Scientist: The target is the antitoxin component of a toxin-antitoxin system, a HicB-family protein from Selenomonas, and the binder is a nanobody. Both chains are numbered sequentially.

Target sequence: MAHLPDHYTYPAILQKIGDHYGVYFPDLPGCIATGAAADEAFAAAKEGLALHLWGMEQDGDTIPKPSAVDTLQMKQGDVLCLLDANMFSMRAEMNHRPVKKTLTIPWYLNELAEKHRLNFSQILQSALRDRLSV

Starting nanobody, the first template: QVQLQESGGGLVQAGGSLRLSCAASGSISSIKNTGWYRQAPGKEREQVAGIFRDGITYYADSVKGRFTISRDNDTVYLQMNSLKPEDTAVYYCAASKLSVLGHRRFMDYWGQGTQVTVSS

Predicted complex (target, then binder):
Amino acid sequence: MAHLPDHYTYPAILQKIGDHYGVYFPDLPGCIATGAAADEAFAAAKEGLALHLWGMEQDGDTIPKPSAVDTLQMKQGDVLCLLDANMFSMRAEMNHRPVKKTLTIPWYLNELAEKHRLNFSQILQSALRDRLSV
Amino acid sequence: QVQLQESGGGLVQAGGSLRLSCAASGSISSIKNTGWYRQAPGKEREQVAGIFRDGITYYADSVKGRFTISRDNDTVYLQMNSLKPEDTAVYYCAASKLSVLGHRRFMDYWGQGTQVTVSS
């Protein structure tokens, strides 16, 4: 099992674009966030960074090394920030995302289960964990 | 639920132009950005261009200056000029509820794709 880094840090550049703000990562083309206010744009950028890197990890993409901040070219009014991604937390979150499943069961089981106020989702999850030994 | 339908693909000579359309229907008020992706045979699906609700746009370096993304209500367009054989691919429209344009895995909705073929 390959061990990927648990943390990444990349420079992010905030720009005002018309009435909105954009944040981009020079080393991660296409990873772009926006917001009506600077704090909204940075918050979206922090989330976007972790998601983008998780997607790259899942697809086996080459993850580029971050640029040194003193090598970046900046326009007047741009704001530079170093943003980090906690991949341990992101991977854990993604592994526990719920997924909807639509199923049918015999009418009599449904009536009995509802009469006893059973939690279908938790029973199904327990049964799956038992079957899969997890 | 959102449905995306691409149109406008086809066969064109190098140097020619095509205009792709992506019509969105359903619960579209939640969409924050729409993008175009493309996949050539044997290659990974790659980001081409994107547009946010607020009008901010992105272009891949390989298409910058030749392609223009725009939006009119619920339809997003990709104007493709000065087409090259390397632009040959299936083009996909994708949409996201996130205020981020990024890795293809986080596009919430995808169209079926439209073929663009550029002959030399």
């Amino acid at each position: 099992m390959a061990h990927l880094p648990d943390h990444y840090t990349y420079p992010a550049i905030l720009q005002k674009i018309g009435d909105h703000y954009g944040v981009y990562f020079p080393d991660l083309p296409g990873c772009i966030a926006t917001g009506a206010a600077a704090d909204e744009a940075f918050a979206a950028a922090k989330e976007g960074l972790a998601l983008h890197l998780w997607g790259m990890e899942q697809d086996g993409d080459t993850i580029p090394k971050p640029s040194a901040v003193d090598t970046l070219q900046m326009k007047q009014g741009d704001v530079l920030c170093l943003l980090d991604a906690n991949m341990f937390s992101m991977r854990a979150e993604m592994n526990h995302r719920p997924v909807k499943k639509t199923l049918t069961i015999p009418w009599y089981l449904n009536e009995l289960a509802e009469k006893h106020r059973l939690n279908f989702s938790q029973i199904l999850q327990s049964a799956l964990r038992d079957r899969l030994s997890v | 639920q959102v449905q995306l339908q691409e149109s406008g693909g086809g066969l064109v000579q190098a140097g020619g132009s095509l205009r792709l359309s992506c019509a969105a229907s359903g619960s579209i008020s939640s969409i924050k950005n729409t993008g175009w992706y493309r996949q050539a045979p044997g290659k990974e699906r790659e980001q081409v261009a994107g547009i946010f609700r607020d009008g901010i746009t992105y272009y891949a370096d390989s298409v910058k200056g030749r392609f223009t993304i725009s939006r009119d209500n619920d339809t997003v367009y990709l104007q493709m000029n000065s087409l090259k054989p390397e632009d040959t691919a299936v083009y996909y429209c994708a949409a996201s509820k996130l205020s981020v344009l990024g890795h293809r895995r986080f596009m919430d909705y995808w169209g079926q794709g439209t073929q663009v073929t550029v002959s030399s």

Colleague: Every structure and every effect on binding discussed here is computed; none has been measured.

Scientist: The first step is valine 100 to alanine, in the nanobody's CDR3. In the template, Val100 packs against the target's helix residues Ala44 and Gly48. What does trimming it do?

Colleague: This mutation is predicted to boost binding, so it joins the template. Ala100 now rests on the target's Ala33, and the nanobody's Tyr58 gains a hydrogen bond to the backbone of Gly30. Phe106 gives up contacts with Trp54 and Met94, so the gain isn't a matter of more contacts. Perhaps the smaller side chain lets CDR3 settle better.

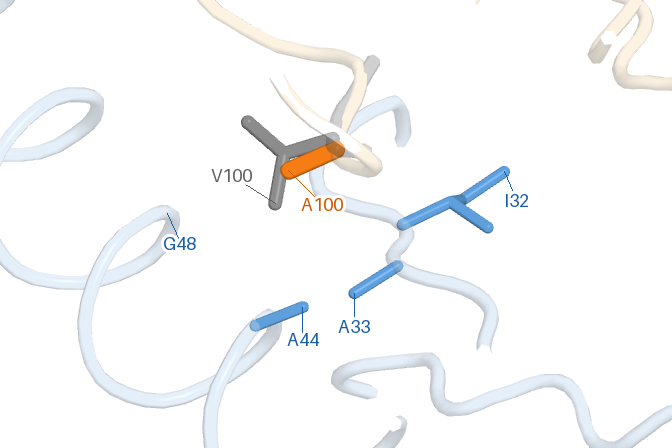
Valine 100 to alanine, with the old side chain in gray, the new one in orange and the target's Ile32, Ala33, Ala44 and Gly48 in blue. Dashes in these pictures mark polar contacts in a single prediction; the text goes by what most predictions agree on, which may be fewer bonds.

Scientist: Next is phenylalanine 52 to leucine, in CDR2. Phe52 lies on the target's strand residues Ile32 and Thr34. Can another greasy side chain replace it?

Colleague: It is computed to be highly unfavorable, and the template keeps Phe52. Leu52 touches the same two residues, but Gln47 and Tyr58 of the nanobody both lose hydrogen bonds to the backbone of the target's Gly30. The lost aromatic ring may matter, though these contacts don't fully account for so large a drop.

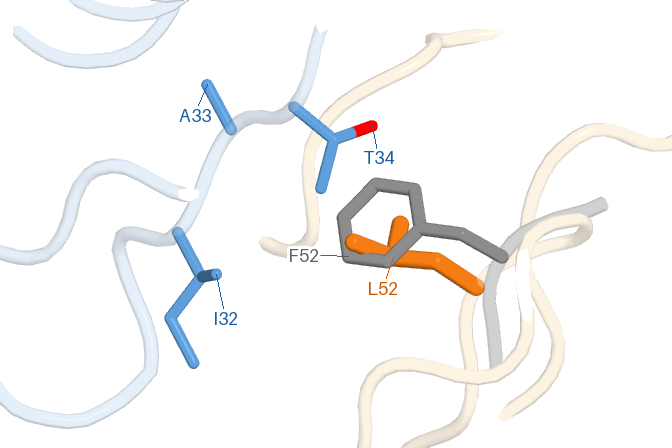
Phenylalanine 52 to leucine, shown with the target's Ile32, Ala33 and Thr34.

Scientist: Now histidine 103 to phenylalanine, in CDR3. His103 is busy: it packs on the target's His52, Gly55, Met56 and Asp59, and its side chain hydrogen-bonds to the backbone of Gly55 and to the acidic Asp59 and Asp61. What if the ring stays but the polarity goes?

Colleague: Binding is predicted to diminish severely, so His103 stays. The model doesn't place Phe103 reliably, so its new contacts can't be described. A likely reason is that phenylalanine's side chain cannot form hydrogen bonds with those acids.

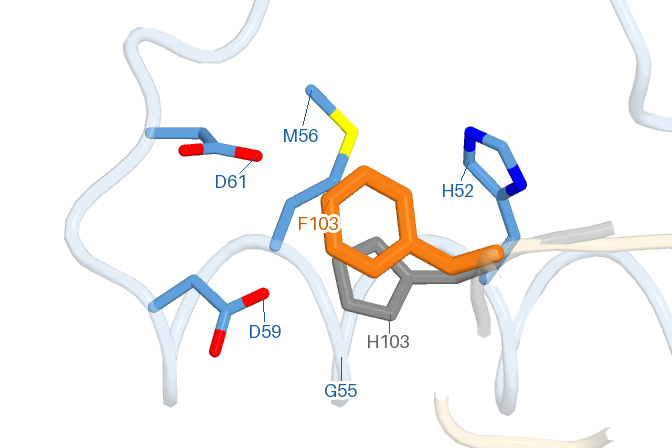
Histidine 103 to phenylalanine, shown with the target's His52, Gly55, Met56, Asp59 and Asp61.

Scientist: The following step is leucine 101 to valine, also in CDR3. Leu101 pairs with the target's Ile32, backbone to backbone. Does a shorter, branched side chain suit it?

Colleague: No, the mutation is computed to be unfavorable, and the template is unchanged. Val101 turns up against the target's Gly48, Leu51 and His52, while neighboring Ala100 takes over the backbone bond to Ile32. Gln47 loses its contacts with Gly30. Valine's different shape may shift this stretch of the loop.

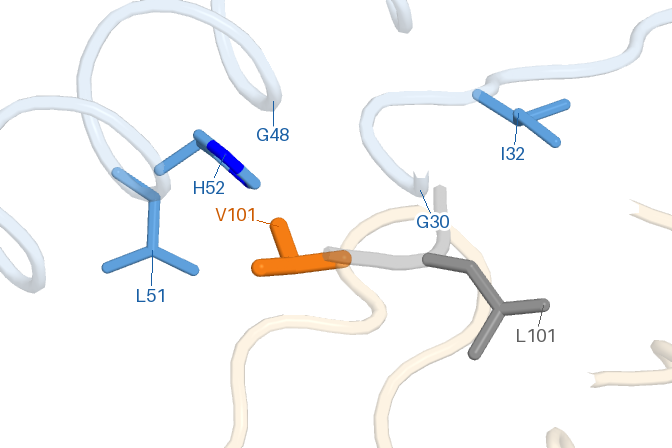
Leucine 101 to valine, shown with the target's Gly30, Ile32, Gly48, Leu51 and His52.

Scientist: Then glycine 102 to histidine. Gly102, in CDR3, makes a backbone-to-backbone hydrogen bond with the target's Gly30. Is there room for a side chain?

Colleague: The mutation is predicted to diminish binding, so glycine remains. His102 keeps the backbone bond, but Gln47 again loses its hold on Gly30. The added bulk is a plausible cause, since the histidine side chain brings no clear contact of its own.

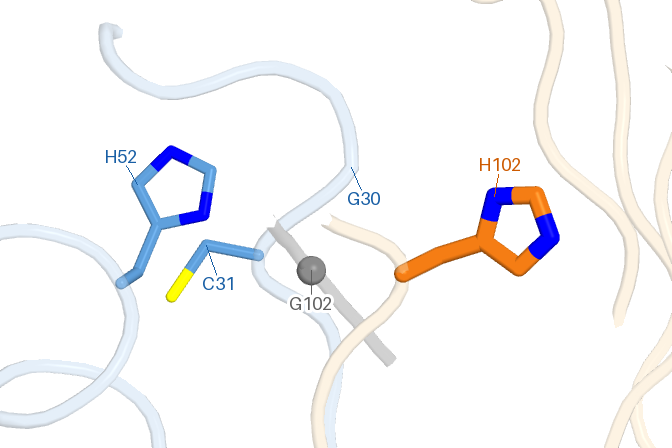
Glycine 102 to histidine, shown with the target's Gly30, Cys31 and His52.

Scientist: Back in CDR2, tyrosine 58 to leucine. Tyr58 packs on the target's Gly30 and Ile32, and its side chain hydrogen-bonds to the backbone of Gly30. What happens without the ring and hydroxyl?

Colleague: That change is computed to be unfavorable, and Tyr58 stays in the template. Leu58 still reaches Ile32 but loses both contacts with Gly30. Leucine has neither an aromatic face nor a polar group to offer there, which probably explains the loss.

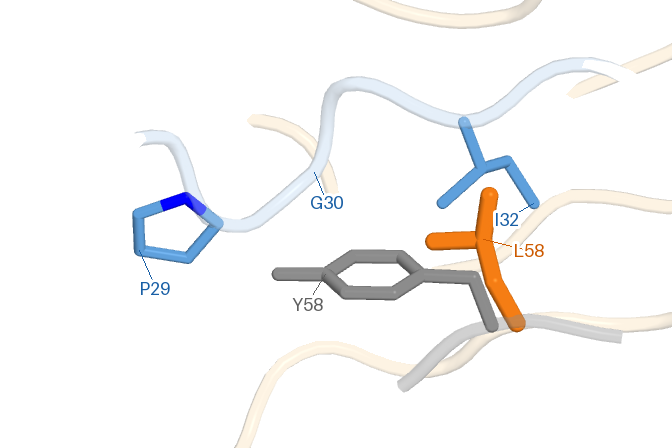
Tyrosine 58 to leucine, shown with the target's Pro29, Gly30 and Ile32.

Scientist: Arginine 104 to lysine comes next. This CDR3 residue forms a salt bridge with the target's Asp59. Does it matter which positive side chain does so?

Colleague: Apparently not: binding is predicted to stay about the same, and the template keeps arginine. Lys104 makes the same salt bridge, so positive charge seems to be what counts.

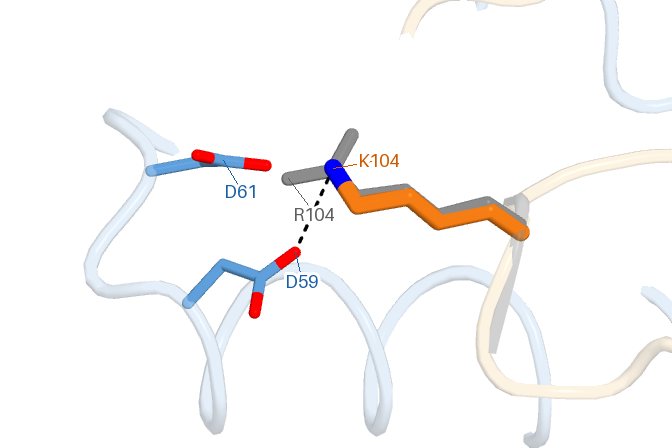
Arginine 104 to lysine, shown with the target's Asp59 and Asp61.

Scientist: Next, phenylalanine 106 to methionine, near the end of CDR3. In the current template Phe106 packs on the target's helix residues Leu51 and His52. Would a flexible, non-aromatic side chain do as well?

Colleague: It is predicted to boost binding strongly, and Met106 enters the template. Methionine keeps both contacts and adds Gly48. Yet Gly102 loses its backbone bond to Gly30, and His103 no longer packs on Asp59. Methionine's flexibility may help it fit the helix, but the contacts alone don't explain a gain of this size.

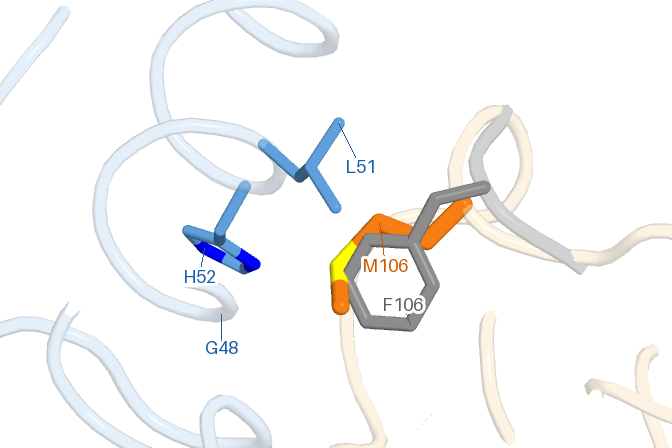
Phenylalanine 106 to methionine, shown with the target's Gly48, Leu51 and His52.

Scientist: Position 58 returns, now as tyrosine 58 to tryptophan. In this template Tyr58 packs on the target's Gly30 and Ile32. Does a larger ring help?

Colleague: It is computed to be neutral, so tyrosine stays. Trp58 covers the same two residues, and Gly102 regains its backbone bond to Gly30. Alongside the leucine result, this suggests that an aromatic side chain matters here more than which one it is.

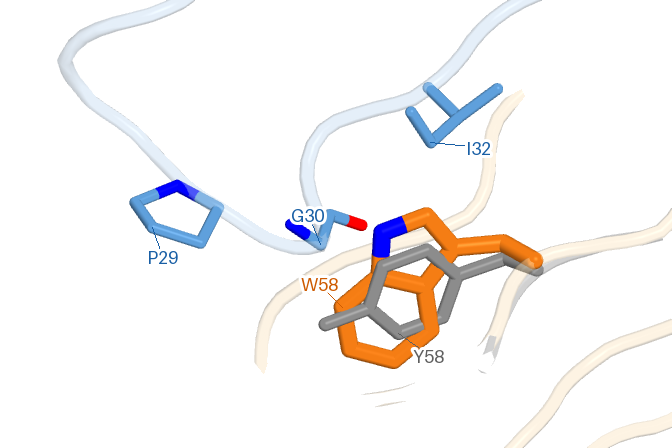
Tyrosine 58 to tryptophan, shown with the target's Pro29, Gly30 and Ile32.

Scientist: What about serine 99 to glutamate, at the start of the CDR3 contacts? Ser99 bonds backbone to backbone with the target's strand residue Thr34.

Colleague: Little changes in predicted binding, and Ser99 is retained. Glu99 keeps the backbone bond and adds another hydrogen bond to Thr34, with no evident payoff. The backbone may be doing most of the work.

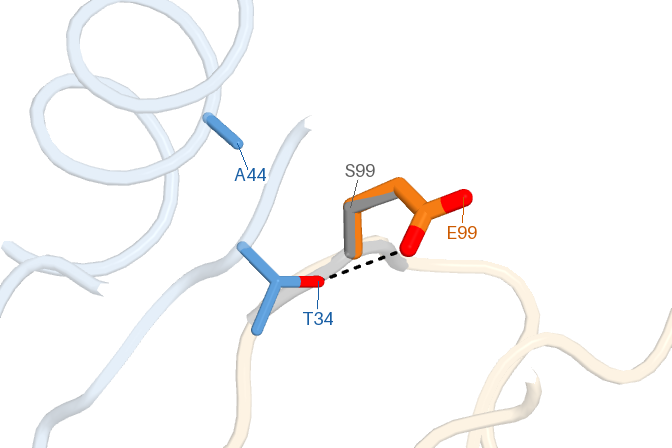
Serine 99 to glutamate, shown with the target's Thr34 and Ala44.

Scientist: Glycine 102 is tried again, this time to tyrosine. In the present template Gly102 has only slight contact with the target's Gly30, Cys31 and His52. Could a big ring fill that space?

Colleague: This one is predicted to diminish binding drastically, so glycine stays. Tyr102 does pack on the target's Leu51 and His52, but His103 loses its hydrogen bonds to the Gly55 backbone and to Asp59. As with histidine, bulk at this position probably disturbs the loop around it.

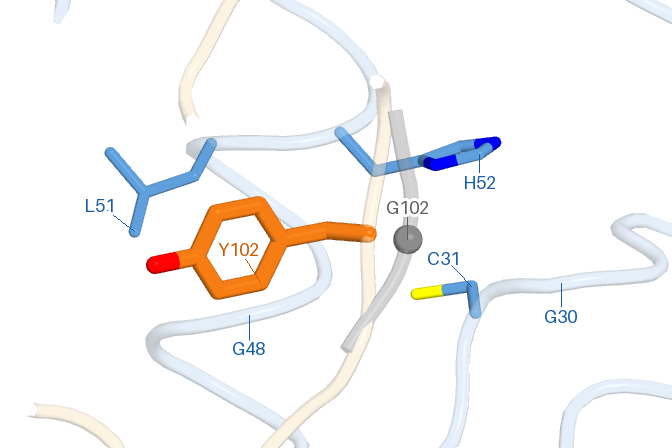
Glycine 102 to tyrosine, shown with the target's Gly30, Cys31, Gly48, Leu51 and His52.

Scientist: Serine 99 to asparagine follows. The residue replaced is the same Ser99, with its backbone bond to the target's Thr34. Does a neutral polar side chain differ from glutamate?

Colleague: Not noticeably: the mutation is computed to be neutral, and the template stands. Asn99 retains the backbone bond and adds nothing, which fits the idea that the side chain counts for little here.

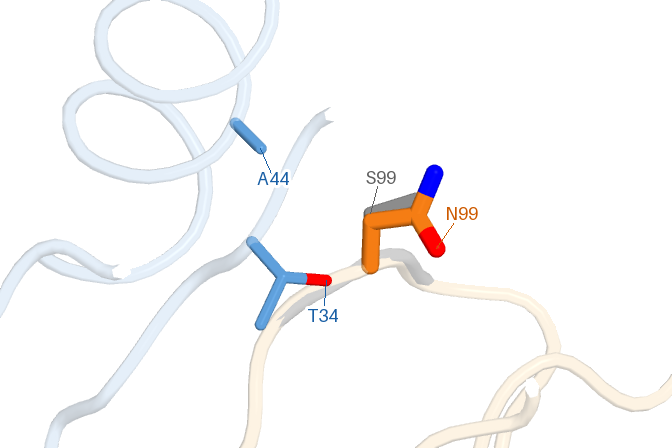
Serine 99 to asparagine, shown with the target's Thr34 and Ala44.

Scientist: Now aspartate 108 to alanine, late in CDR3. Asp108 has no lasting contact with the target. Does removing its charge matter?

Colleague: Predicted binding is essentially unchanged, and Asp108 stays. Ala108 makes no steady contact either, so a neutral result is unsurprising.

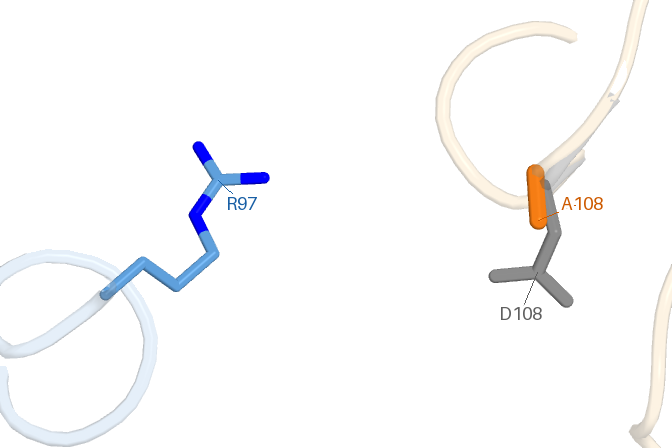
Aspartate 108 to alanine, shown with the target's Arg97.

Scientist: Arginine 105 to tyrosine is next. Arg105, in CDR3, packs on the target's Trp54, Gly55, Gln58 and Asp59, and forms a salt bridge with Asp59. Is that charge essential?

Colleague: It seems not, since binding is predicted to hold level; the template keeps arginine. Tyr105 loses Asp59 but still packs on Trp54, Gly55 and Gln58. That remaining packing may compensate for the missing salt bridge.

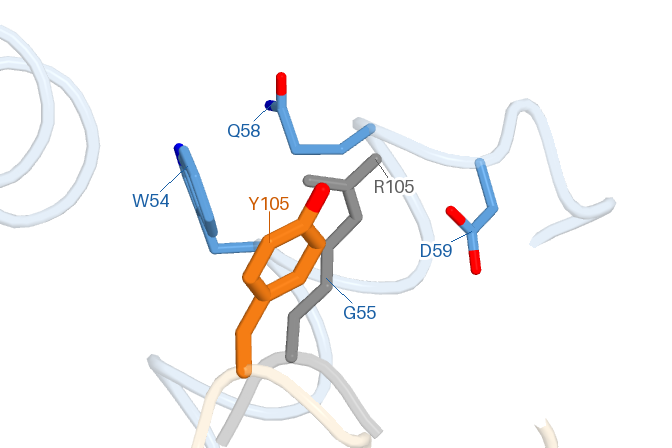
Arginine 105 to tyrosine, shown with the target's Trp54, Gly55, Gln58 and Asp59.

Scientist: Position 100 comes back as alanine 100 to tyrosine. Ala100 touches only the target's Ala33. Would a large side chain earn more?

Colleague: It earns contacts, yet the mutation is computed to be unfavorable, and alanine stays. Tyr100 packs on Cys31, Gly48, Leu51 and His52 and hydrogen-bonds to His52. Meanwhile Met106 loses its packing on Gly48 and His52, so the large ring may be crowding it out.

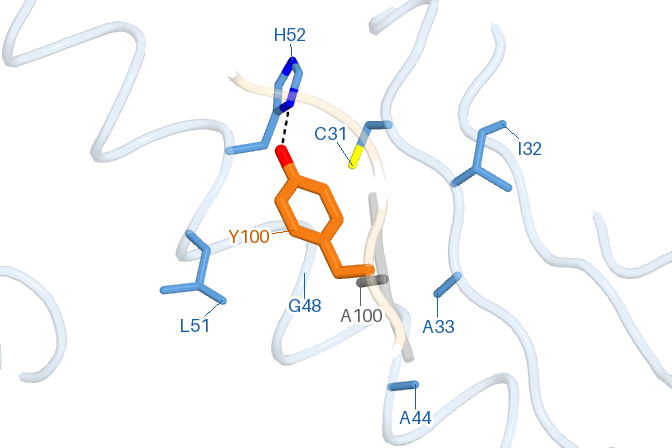
Alanine 100 to tyrosine, shown with the target's Cys31, Ile32, Ala33, Ala44, Gly48, Leu51 and His52.

Scientist: Then leucine 101 to methionine. Leu101 still holds the target's Ile32 by a backbone-to-backbone bond. Valine did poorly here; what about a longer, unbranched side chain?

Colleague: Methionine is predicted to boost binding, and it is carried forward. Met101 keeps the backbone bond and also packs on Ile32, while His103 regains packing on Asp59. A flexible hydrophobic side chain probably suits this strand residue.

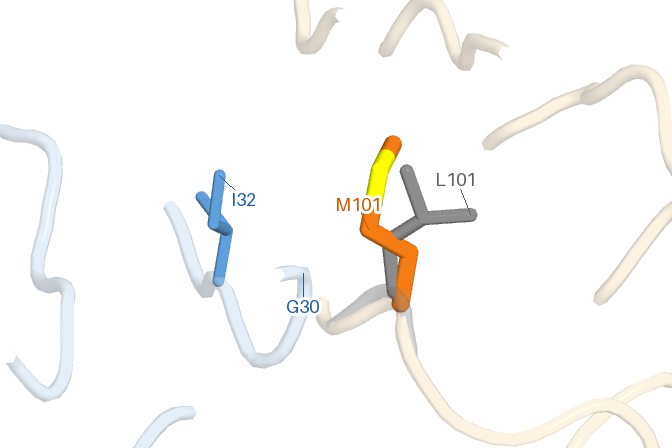
Leucine 101 to methionine, shown with the target's Gly30 and Ile32.

Scientist: That was the last step. Which design comes out best?

Colleague: The template as it now stands, with alanine 100, methionine 101 and methionine 106. It is predicted to bind far better than the starting nanobody.

Final nanobody: QVQLQESGGGLVQAGGSLRLSCAASGSISSIKNTGWYRQAPGKEREQVAGIFRDGITYYADSVKGRFTISRDNDTVYLQMNSLKPEDTAVYYCAASKLSAMGHRRMMDYWGQGTQVTVSS

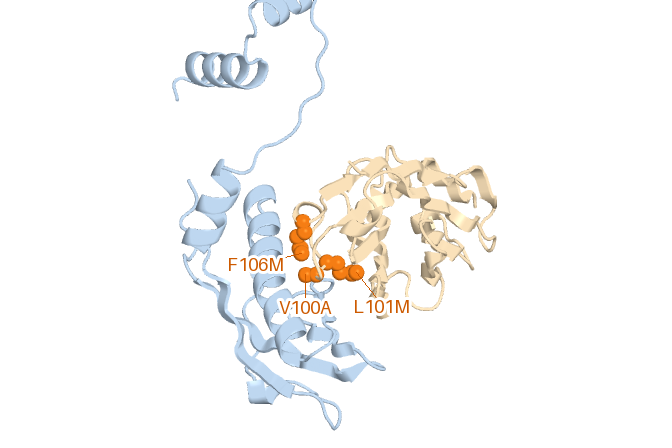
The whole final complex, with the target in pale blue, the nanobody in pale orange and the side chains that differ from the start as orange spheres.

Scientist: So what does this target want from a binder?

Colleague: The predictions favor a CDR3 that lines up with the target's strand by backbone bonds to Ile32 and Thr34. Position 99 tolerates serine, glutamate or asparagine. Position 100 should be small, as valine and tyrosine both fare worse than alanine. Position 101 favors methionine over leucine, with valine a poor choice. Position 102 should stay glycine.

Scientist: And toward the helix and its acidic end?

Colleague: Keep His103 for its hydrogen bonds near Asp59 and Asp61; phenylalanine is the only replacement tried, and it fails badly in the predictions. Position 104 wants a positive charge, while 105 accepts arginine or tyrosine. At 106, flexible methionine is favored over phenylalanine against Leu51 and His52.

Scientist: What about CDR2?

Colleague: Keep Phe52, since leucine is predicted to be much worse, and an aromatic residue at 58, either tyrosine or tryptophan. Gln47, Asp54 and Ile56 also touch the target in the model but were never varied, so their importance is untested. Above all, avoid bulk at 100 and 102, and don't assume that more contacts mean stronger binding: tyrosine at 100 gains several and is still predicted to bind less well.